A surface that mixes exposed hydrocarbon, charged side chains and an open stretch of backbone poses three chemical problems at once. A partner must cover the nonpolar groups, accommodate the charges and replace the hydrogen bonds that the backbone made with water. Such a site on a bacterial Baseplate protein J-like domain-containing protein was the target of a 73-residue minibinder.

Target sequence: MANELYLGDAVRNVALGLRVEKTLASLATADMFTVTGECLITLLYGIVTGVGDGGATTIAINEKADSVPICAATTVTSDAVGEVYWVQGDPDLILNGTGQVPVLKIAALLSAFQHSPFIMDGQTGLTIELTQTGDDATHAVKWVLFYIPLEDGANIVAA

Starting binder: MKEMDIYIDIDKDGDALVTLEFEGKSMSALLKKENYSEGSLMLFVLMLADIFFDRDNFNNTDEIIGIIHYKKH

The two are predicted to dock like this:
């Protein structure tokens, strides 16, 4: 028996909030997003848009100013176009297994960000930073973040 | 009103296979029992829908209804 659930833009906007995205043409260390004021981050994921060159590559996501880890370091070496990185704060990689949708990898949330959704108080501006260990030059990822501003003037923009 | 079919099949081990089907296209992902709770499963479905619509350039999704087909062994 099927149940009806509304999942269009209107439903996603109510459930997840405002959407921002940033494409990194290479996973070199870079600023991803700037958080101003108190925001509830409901979803953060990346999708591979360009295959890597085979160089060993590990990425992590941090709050830049204090080097506070948002997620665990995750090995992404040679991940295929369409692979999804889900930052949710708990457990292990999810594999597609069937070849229809590329493998989902889950990065555990760390520090004060121990589950999704999580709150980040950007005050006058804090940076969410991706850090890369390795030398892959062609691994490109589109990062998508959803958030709900929790005070007047709060927002998240691509850096 | 357009409809996306969302299949959530929970096998005997508790692993969830989520499949989205819309306008002749599909996407599937397997979520191990230890990687989800009731709440995070619905968040996962919303994430897959966002990926689905973005991947295939569906730009006007305001009138799409997800139809959940839930099966548990």
């Amino acid at each position: 028996m099927a149940n009806e659930l509304y999942l269009g833009d209107a439903v996603r906007n109510v459930a997840l909030g405002l959407r921002v995205e940033k494409t990194l043409a290479s996973l070199a260390t870079a600023d991803m997003f700037t958080v101003t004021g108190e925001c509830l981050i409901t979803l953060l994921y990346g999708i591979v848009t360009g295959v890597g060159d085979g160089g060993a590559t590990t990425i992590a996501i941090n709050e830049k100013a204090d080097s506070v880890p948002i997620c665990a370091a995750t090995t992404v070496t040679s991940d295929a176009v369409g692979e999804v990185y889900w930052v949710q704060g708990d457990p292990d990689l999810i594999l597609n297994g069937t070849g229809q949708v590329p493998v989902l990898k889950i990065a555990a949330l760390l520090s004060a960000f121990q589950h999704s959704p999580f709150i980040m108080d950007g005050q006058t501006g804090l940076t969410i930073e991706l850090t890369q260990t390795g030398d892959d030059a062609t691994h490109a990822v589109k990062w998508v973040l959803f958030y709900i501003p929790l005070e007047d003037g709060a927002n998240i923009v691509a850096a | 009103m357009k409809e996306m079919d969302i299949y959530i099949d929970i096998d005997k081990d508790g692993d969830a296979l989520v499949t989205l089907e819309f306008e002749g296209k599909s996407m599937s992902a397997l979520l191990k029992k230890e990687n989800y709770s009731e709440g995070s499963l619905m968040l996962f479905v919303l994430m897959l829908a966002d990926i689905f619509f973005d991947r295939d350039n569906f730009n006007n999704t305001d009138e799409i209804i997800g139809i959940i087909h839930y099966k548990k062994h």

All structures and binding outcomes here were computed, not measured. Initially, the binder's helix laid nonpolar side chains against target L16, Y45 and W86 and offered D50 and D54 to basic residues, while its fourth strand paired with the target's N-terminal segment. Each design was made from the best so far, called the template, and compared with it. Residues belong to the binder unless assigned to the target.

## Design 1: N59I

All told, the N59I variant was predicted to bind about as well as the template. Neither asparagine nor isoleucine made a lasting target contact from this loop, so the added hydrocarbon had no evident partner. The template was retained.

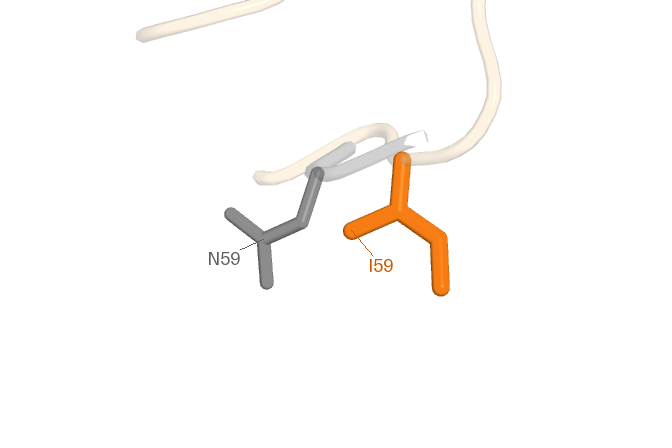
N59I, with the old side chain gray and the new one orange; target residues, blue in other close-ups, are too distant to appear. Throughout, dashed lines are the polar contacts of just the one model drawn; a bond that most other predictions lack is treated as absent in the text.

## Design 2: E34Q, I64E and I68V

Per the model, E34Q, I64E and I68V together impaired recognition of the target. I64 had grazed target L7 and G8, and I68 had rested against target N3 and L5, whereas E34 had no steady contact. The variant could not be placed reliably and was dropped. Adding charge and trimming hydrocarbon may have loosened the fourth strand's hold, but no edit was isolated.

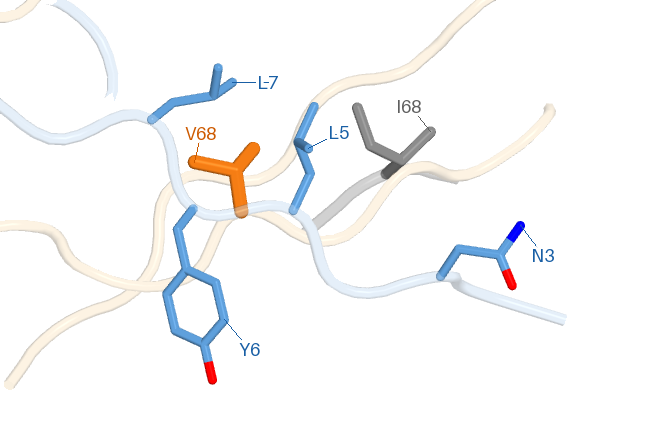
I68V, laid onto the template's pose, beside target N3, L5, Y6 and L7.

## Design 3: L46I

Under L46I, the predicted affinity hardly moved. Both isomers lay against target L16, suggesting that this nonpolar contact tolerated either branching pattern, although the binder shifted. The edit was not kept.

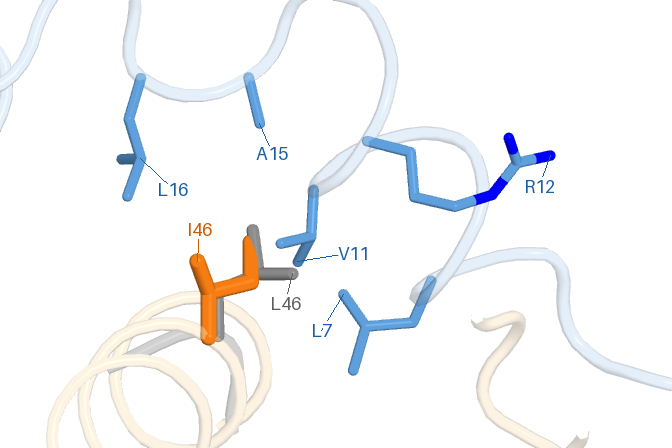
L46I among target L7, V11, R12, A15 and L16.

## Design 4: F44M

The F44M variant was predicted to gain affinity. Phenylalanine had touched target W86 and L104, and methionine kept only the former. As the binder moved, V45, L46 and I64 gained packing against target L5, V11 and L7, respectively, while some other contacts lapsed. The flexible side chain may have allowed better seating against the N-terminal region. This design became the template.

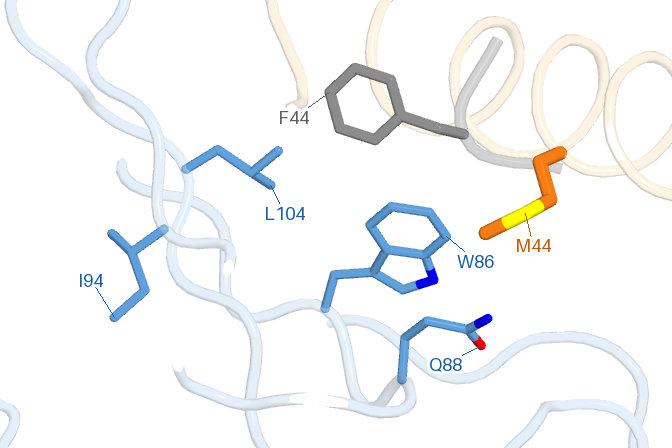
F44M near target W86, Q88, I94 and L104.

## Design 5: D62N

Given D62N, the model expected greatly diminished binding. D62 had sat near the like charge of target D9, while asparagine merely brushed target A10 in a shifted pose. Relief of repulsion would ordinarily help, so the contacts did not explain the loss. The template stood.

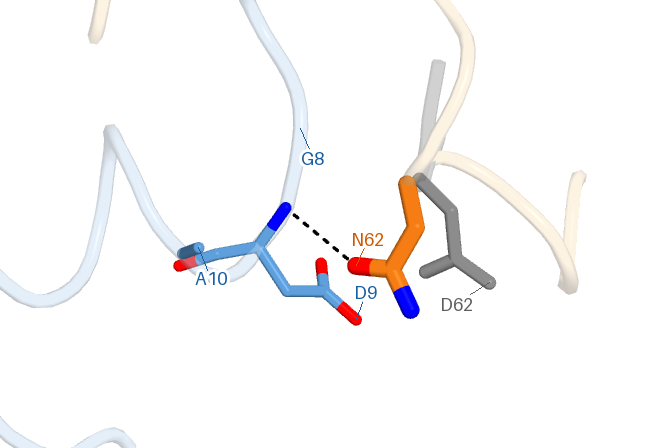
D62N beside target G8, D9 and A10.

## Design 6: S28F, M47S and L48Y

Taken together, S28F, M47S and L48Y gave looser predicted binding than the template. M47 had spanned target L16, L43 and W86, of which serine reached only L43. Position 48 stayed against target W86, and position 28 lost a faint contact with target L104. Poorer coverage of the nonpolar patch by a small polar residue was a plausible, unisolated cause. The edits were discarded.

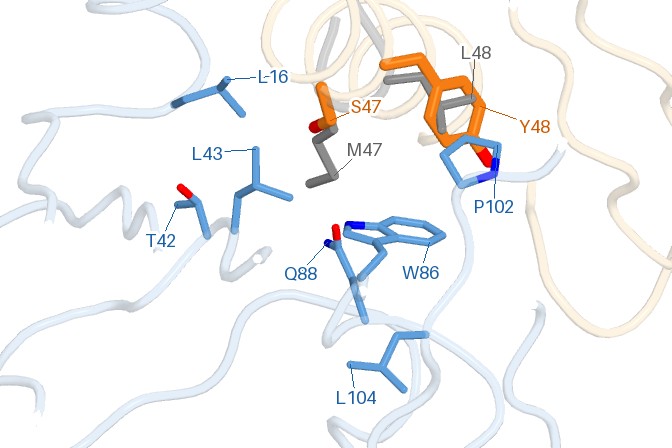
M47S and L48Y with target L16, L43, W86 and L104.

## Design 7: V18I

Overall, the V18I variant bound far more weakly in the model. Neither residue steadily contacted the target, yet the pose changed, and V45 and L46 lost their packing against target L5, L7 and V11. The extra carbon in the second strand may have acted indirectly through the binder's fold. Valine was retained.

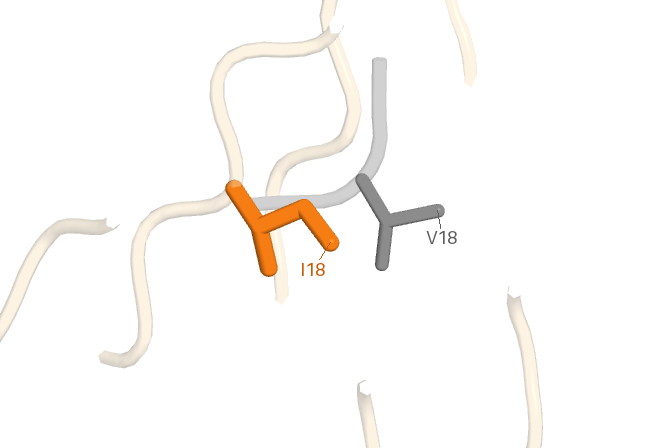
V18I, with no target residue near enough to draw.

## Design 8: D50M, T61L and I65K

According to the model, D50M, T61L and I65K left recognition about intact. Methionine gave up the salt bridges from D50 to target R12 and R19, but lay against target R12 and F146. Leucine lost the hydrogen bond from T61 to target D9, while K65 kept its predecessor's packing and added a salt bridge to target E4. Gains may have offset losses, and the template was unchanged.

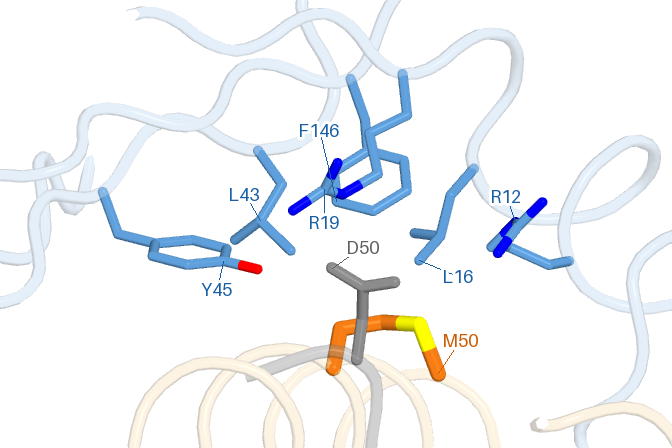
D50M among target R12, R19, Y45 and F146.

## Design 9: N60D

Under N60D, the computed affinity fell sharply. This loop position had no lasting target contact in either form, although V45 and L46 lost nonpolar contacts elsewhere. The new charge may have disturbed an already acidic loop, but local contacts offered no explanation. The edit was dropped.

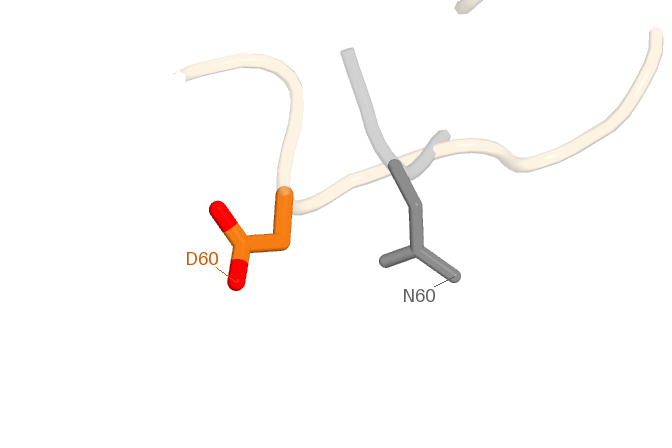
N60D, with no target residue within drawing distance.

## Design 10: L17A, L43R and R55G

The variant carrying L17A, L43R and R55G lost predicted affinity. R43 formed a hydrogen bond to target S116 in a shifted pose, but glycine surrendered the packing of R55 against target I47, G82 and P102. Position 17 remained out of steady contact. Glycine also tends to destabilize helices, which may have contributed, though the three effects could not be separated. None was carried forward.

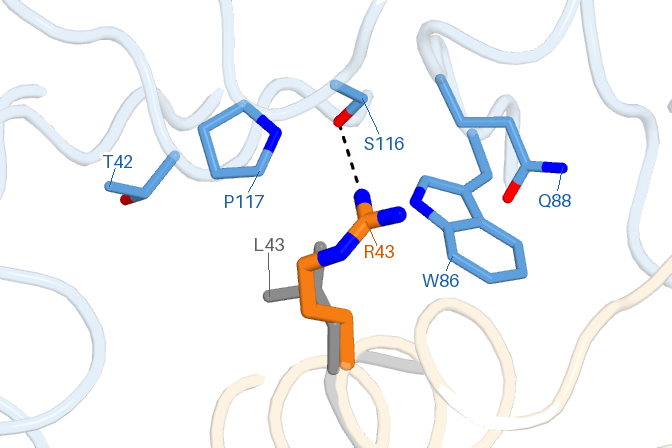
L43R near target W86, S116 and P117, with the old binder laid onto the new pose.

## Design 11: L30A, L43F and D54N

Given L30A, L43F and D54N, the model expected much poorer binding. D54 had formed salt bridges with target R19 and K142 and a hydrogen bond with target Y45, whereas neutral asparagine only skimmed the two basic residues. F43 gained packing against target L16 and H115, and position 30 had no steady contact. The lost carboxylate was the likeliest cause, though untested alone. The template was kept.

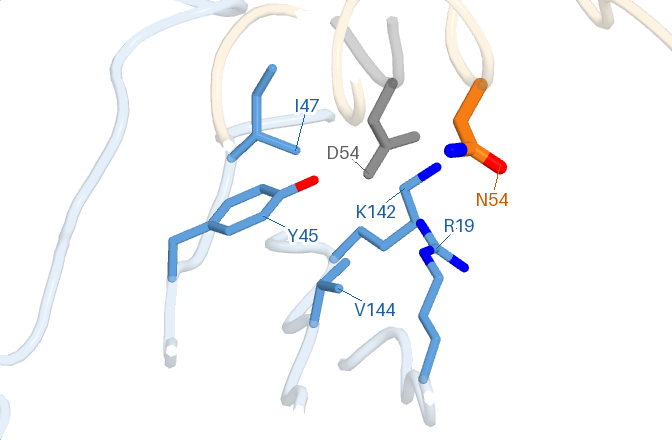
D54N facing target R19, Y45, I47 and K142.

## Design 12: N35D

Taken alone, N35D made predicted binding far less tight. The loop residue traded a glancing contact with target H115 for equally faint ones with target D92 and L95, and the displaced binder lost packing at L46 and F53. Proximity of two carboxylates may have been unfavorable, but such light contacts hardly explained so large a loss. The edit was set aside.

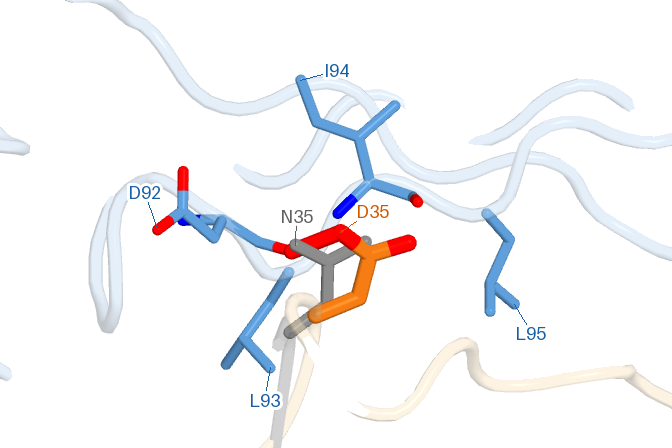
N35D near target D92 and L95, with the old binder laid onto the new pose.

## Design 13: D5N, M44K and D62N

All told, the variant with D5N, M44K and D62N was predicted to bind more strongly. Position 44 exchanged packing against target W86 for a hydrogen bond to the backbone of target H115. N62, free of the like charge beside target D9, hydrogen-bonded to the backbone of target D9 and A10. Position 5 made no steady contact.

All three edits made the binder less negative, which may have suited an acidic target. Yet D62N alone had been strongly unfavorable, so its effect apparently depended on its companions, and no single edit could be credited. This design became the template.

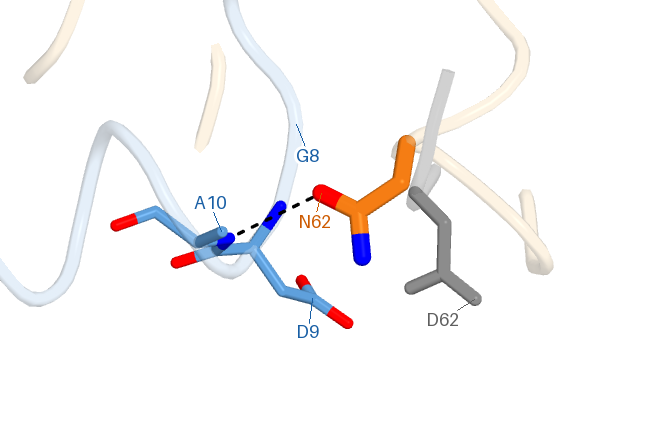
D62N in the triple variant, beside target G8, D9 and A10.

## Design 14: L30M

Per the model, L30M left recognition essentially intact. The backbone hydrogen bond to target F113 persisted, and another formed with target L110. Both involved main-chain atoms, which may explain the indifference between two similar side chains. Leucine was retained.

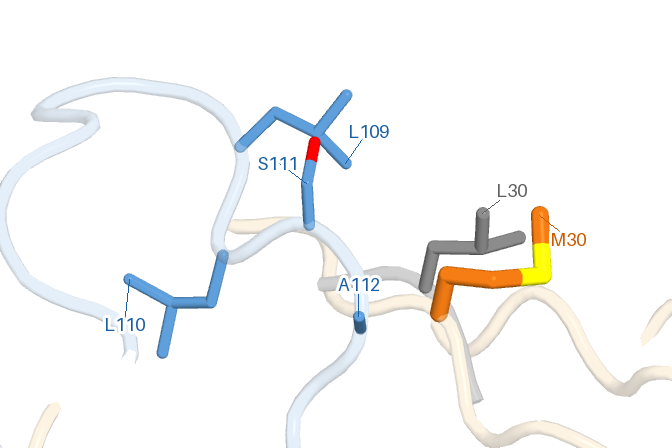
L30M alongside target L109, L110, S111 and A112.

## Design 15: R55A

Under R55A, the modelled affinity moved downward. Arginine had lain against target I47 and G82, and alanine reached only the former. No salt bridge was involved, so the reach of the side chain probably mattered, consistent with the earlier design containing R55G. The template stood.

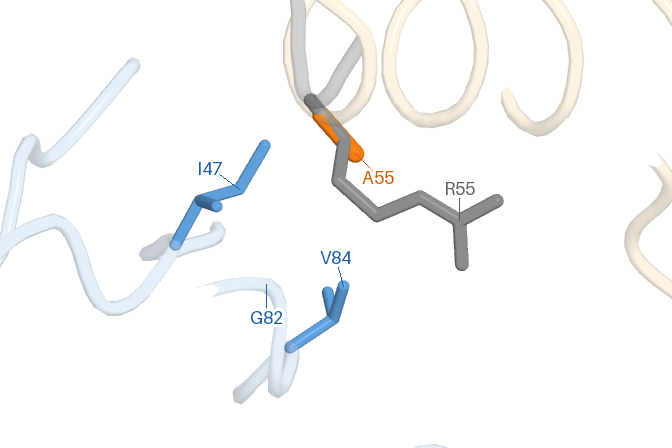
R55A near target I47, G82 and V84.

## Design 16: G66D

The G66D variant was predicted to lose much affinity. Glycine had shared a backbone hydrogen bond with target L5, and with aspartate no dependable pose emerged. A charged side chain may have been hard to accommodate where the chains paired among nonpolar residues. The edit was rejected.

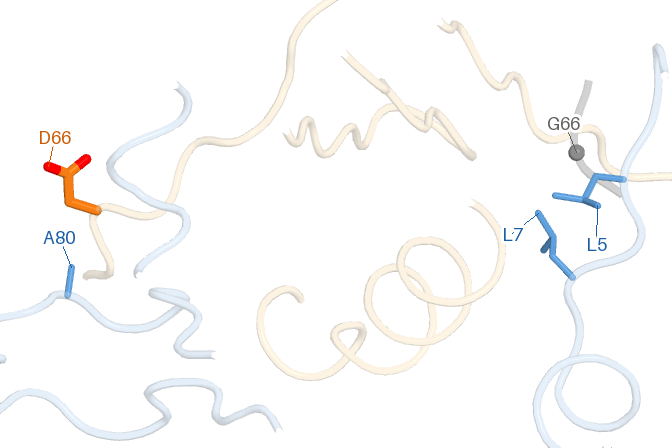
G66D, laid onto the template's pose, near target L5, L7 and A80.

## The resulting binder

Design 13 was the best overall, with a confidently modelled interface and far better predicted binding than the start. It carried D5N, F44K (by way of methionine) and D62N.

Final binder: MKEMNIYIDIDKDGDALVTLEFEGKSMSALLKKENYSEGSLMLKVLMLADIFFDRDNFNNTNEIIGIIHYKKH

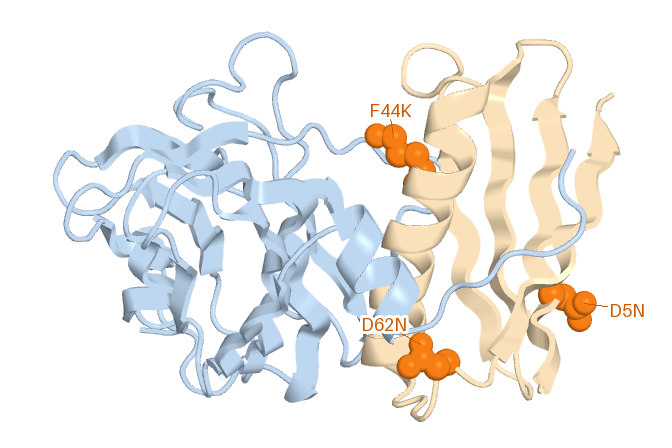
The final complex, with the target pale blue, the binder pale orange and side chains that differ from the start as orange spheres.

The predictions favored a binder that held the target's N-terminal segment with both backbone and hydrocarbon. G66 and I68 paired with the main chain of target L5 and N3, while V45, L46, F53 and I64 covered target L5 and L7. Nearby, polar T61 and N62 bonded to the backbone around target D9, although asparagine at 62 was favored only in the company of N5 and K44.

Along the helix, the favored arrangement placed nonpolar M47 against target L16, L43 and F113, I51 against target Y45 and V84, a carboxylate at 54 between target R19 and K142, and a long side chain at 55. The salt bridges of D50 appeared more negotiable, at least alongside other edits. Flexible side chains at 44 featured in both improvements.

The predictions disfavored shortening residue 55 and introducing aspartate at 35, 60 or 66. Combined edits also cautioned against shrinking residue 47, neutralizing 54 or charging 64. Even a conservative edit without target contact, V18I, carried a large predicted cost, so the residues behind the interface deserved as much care as those within it.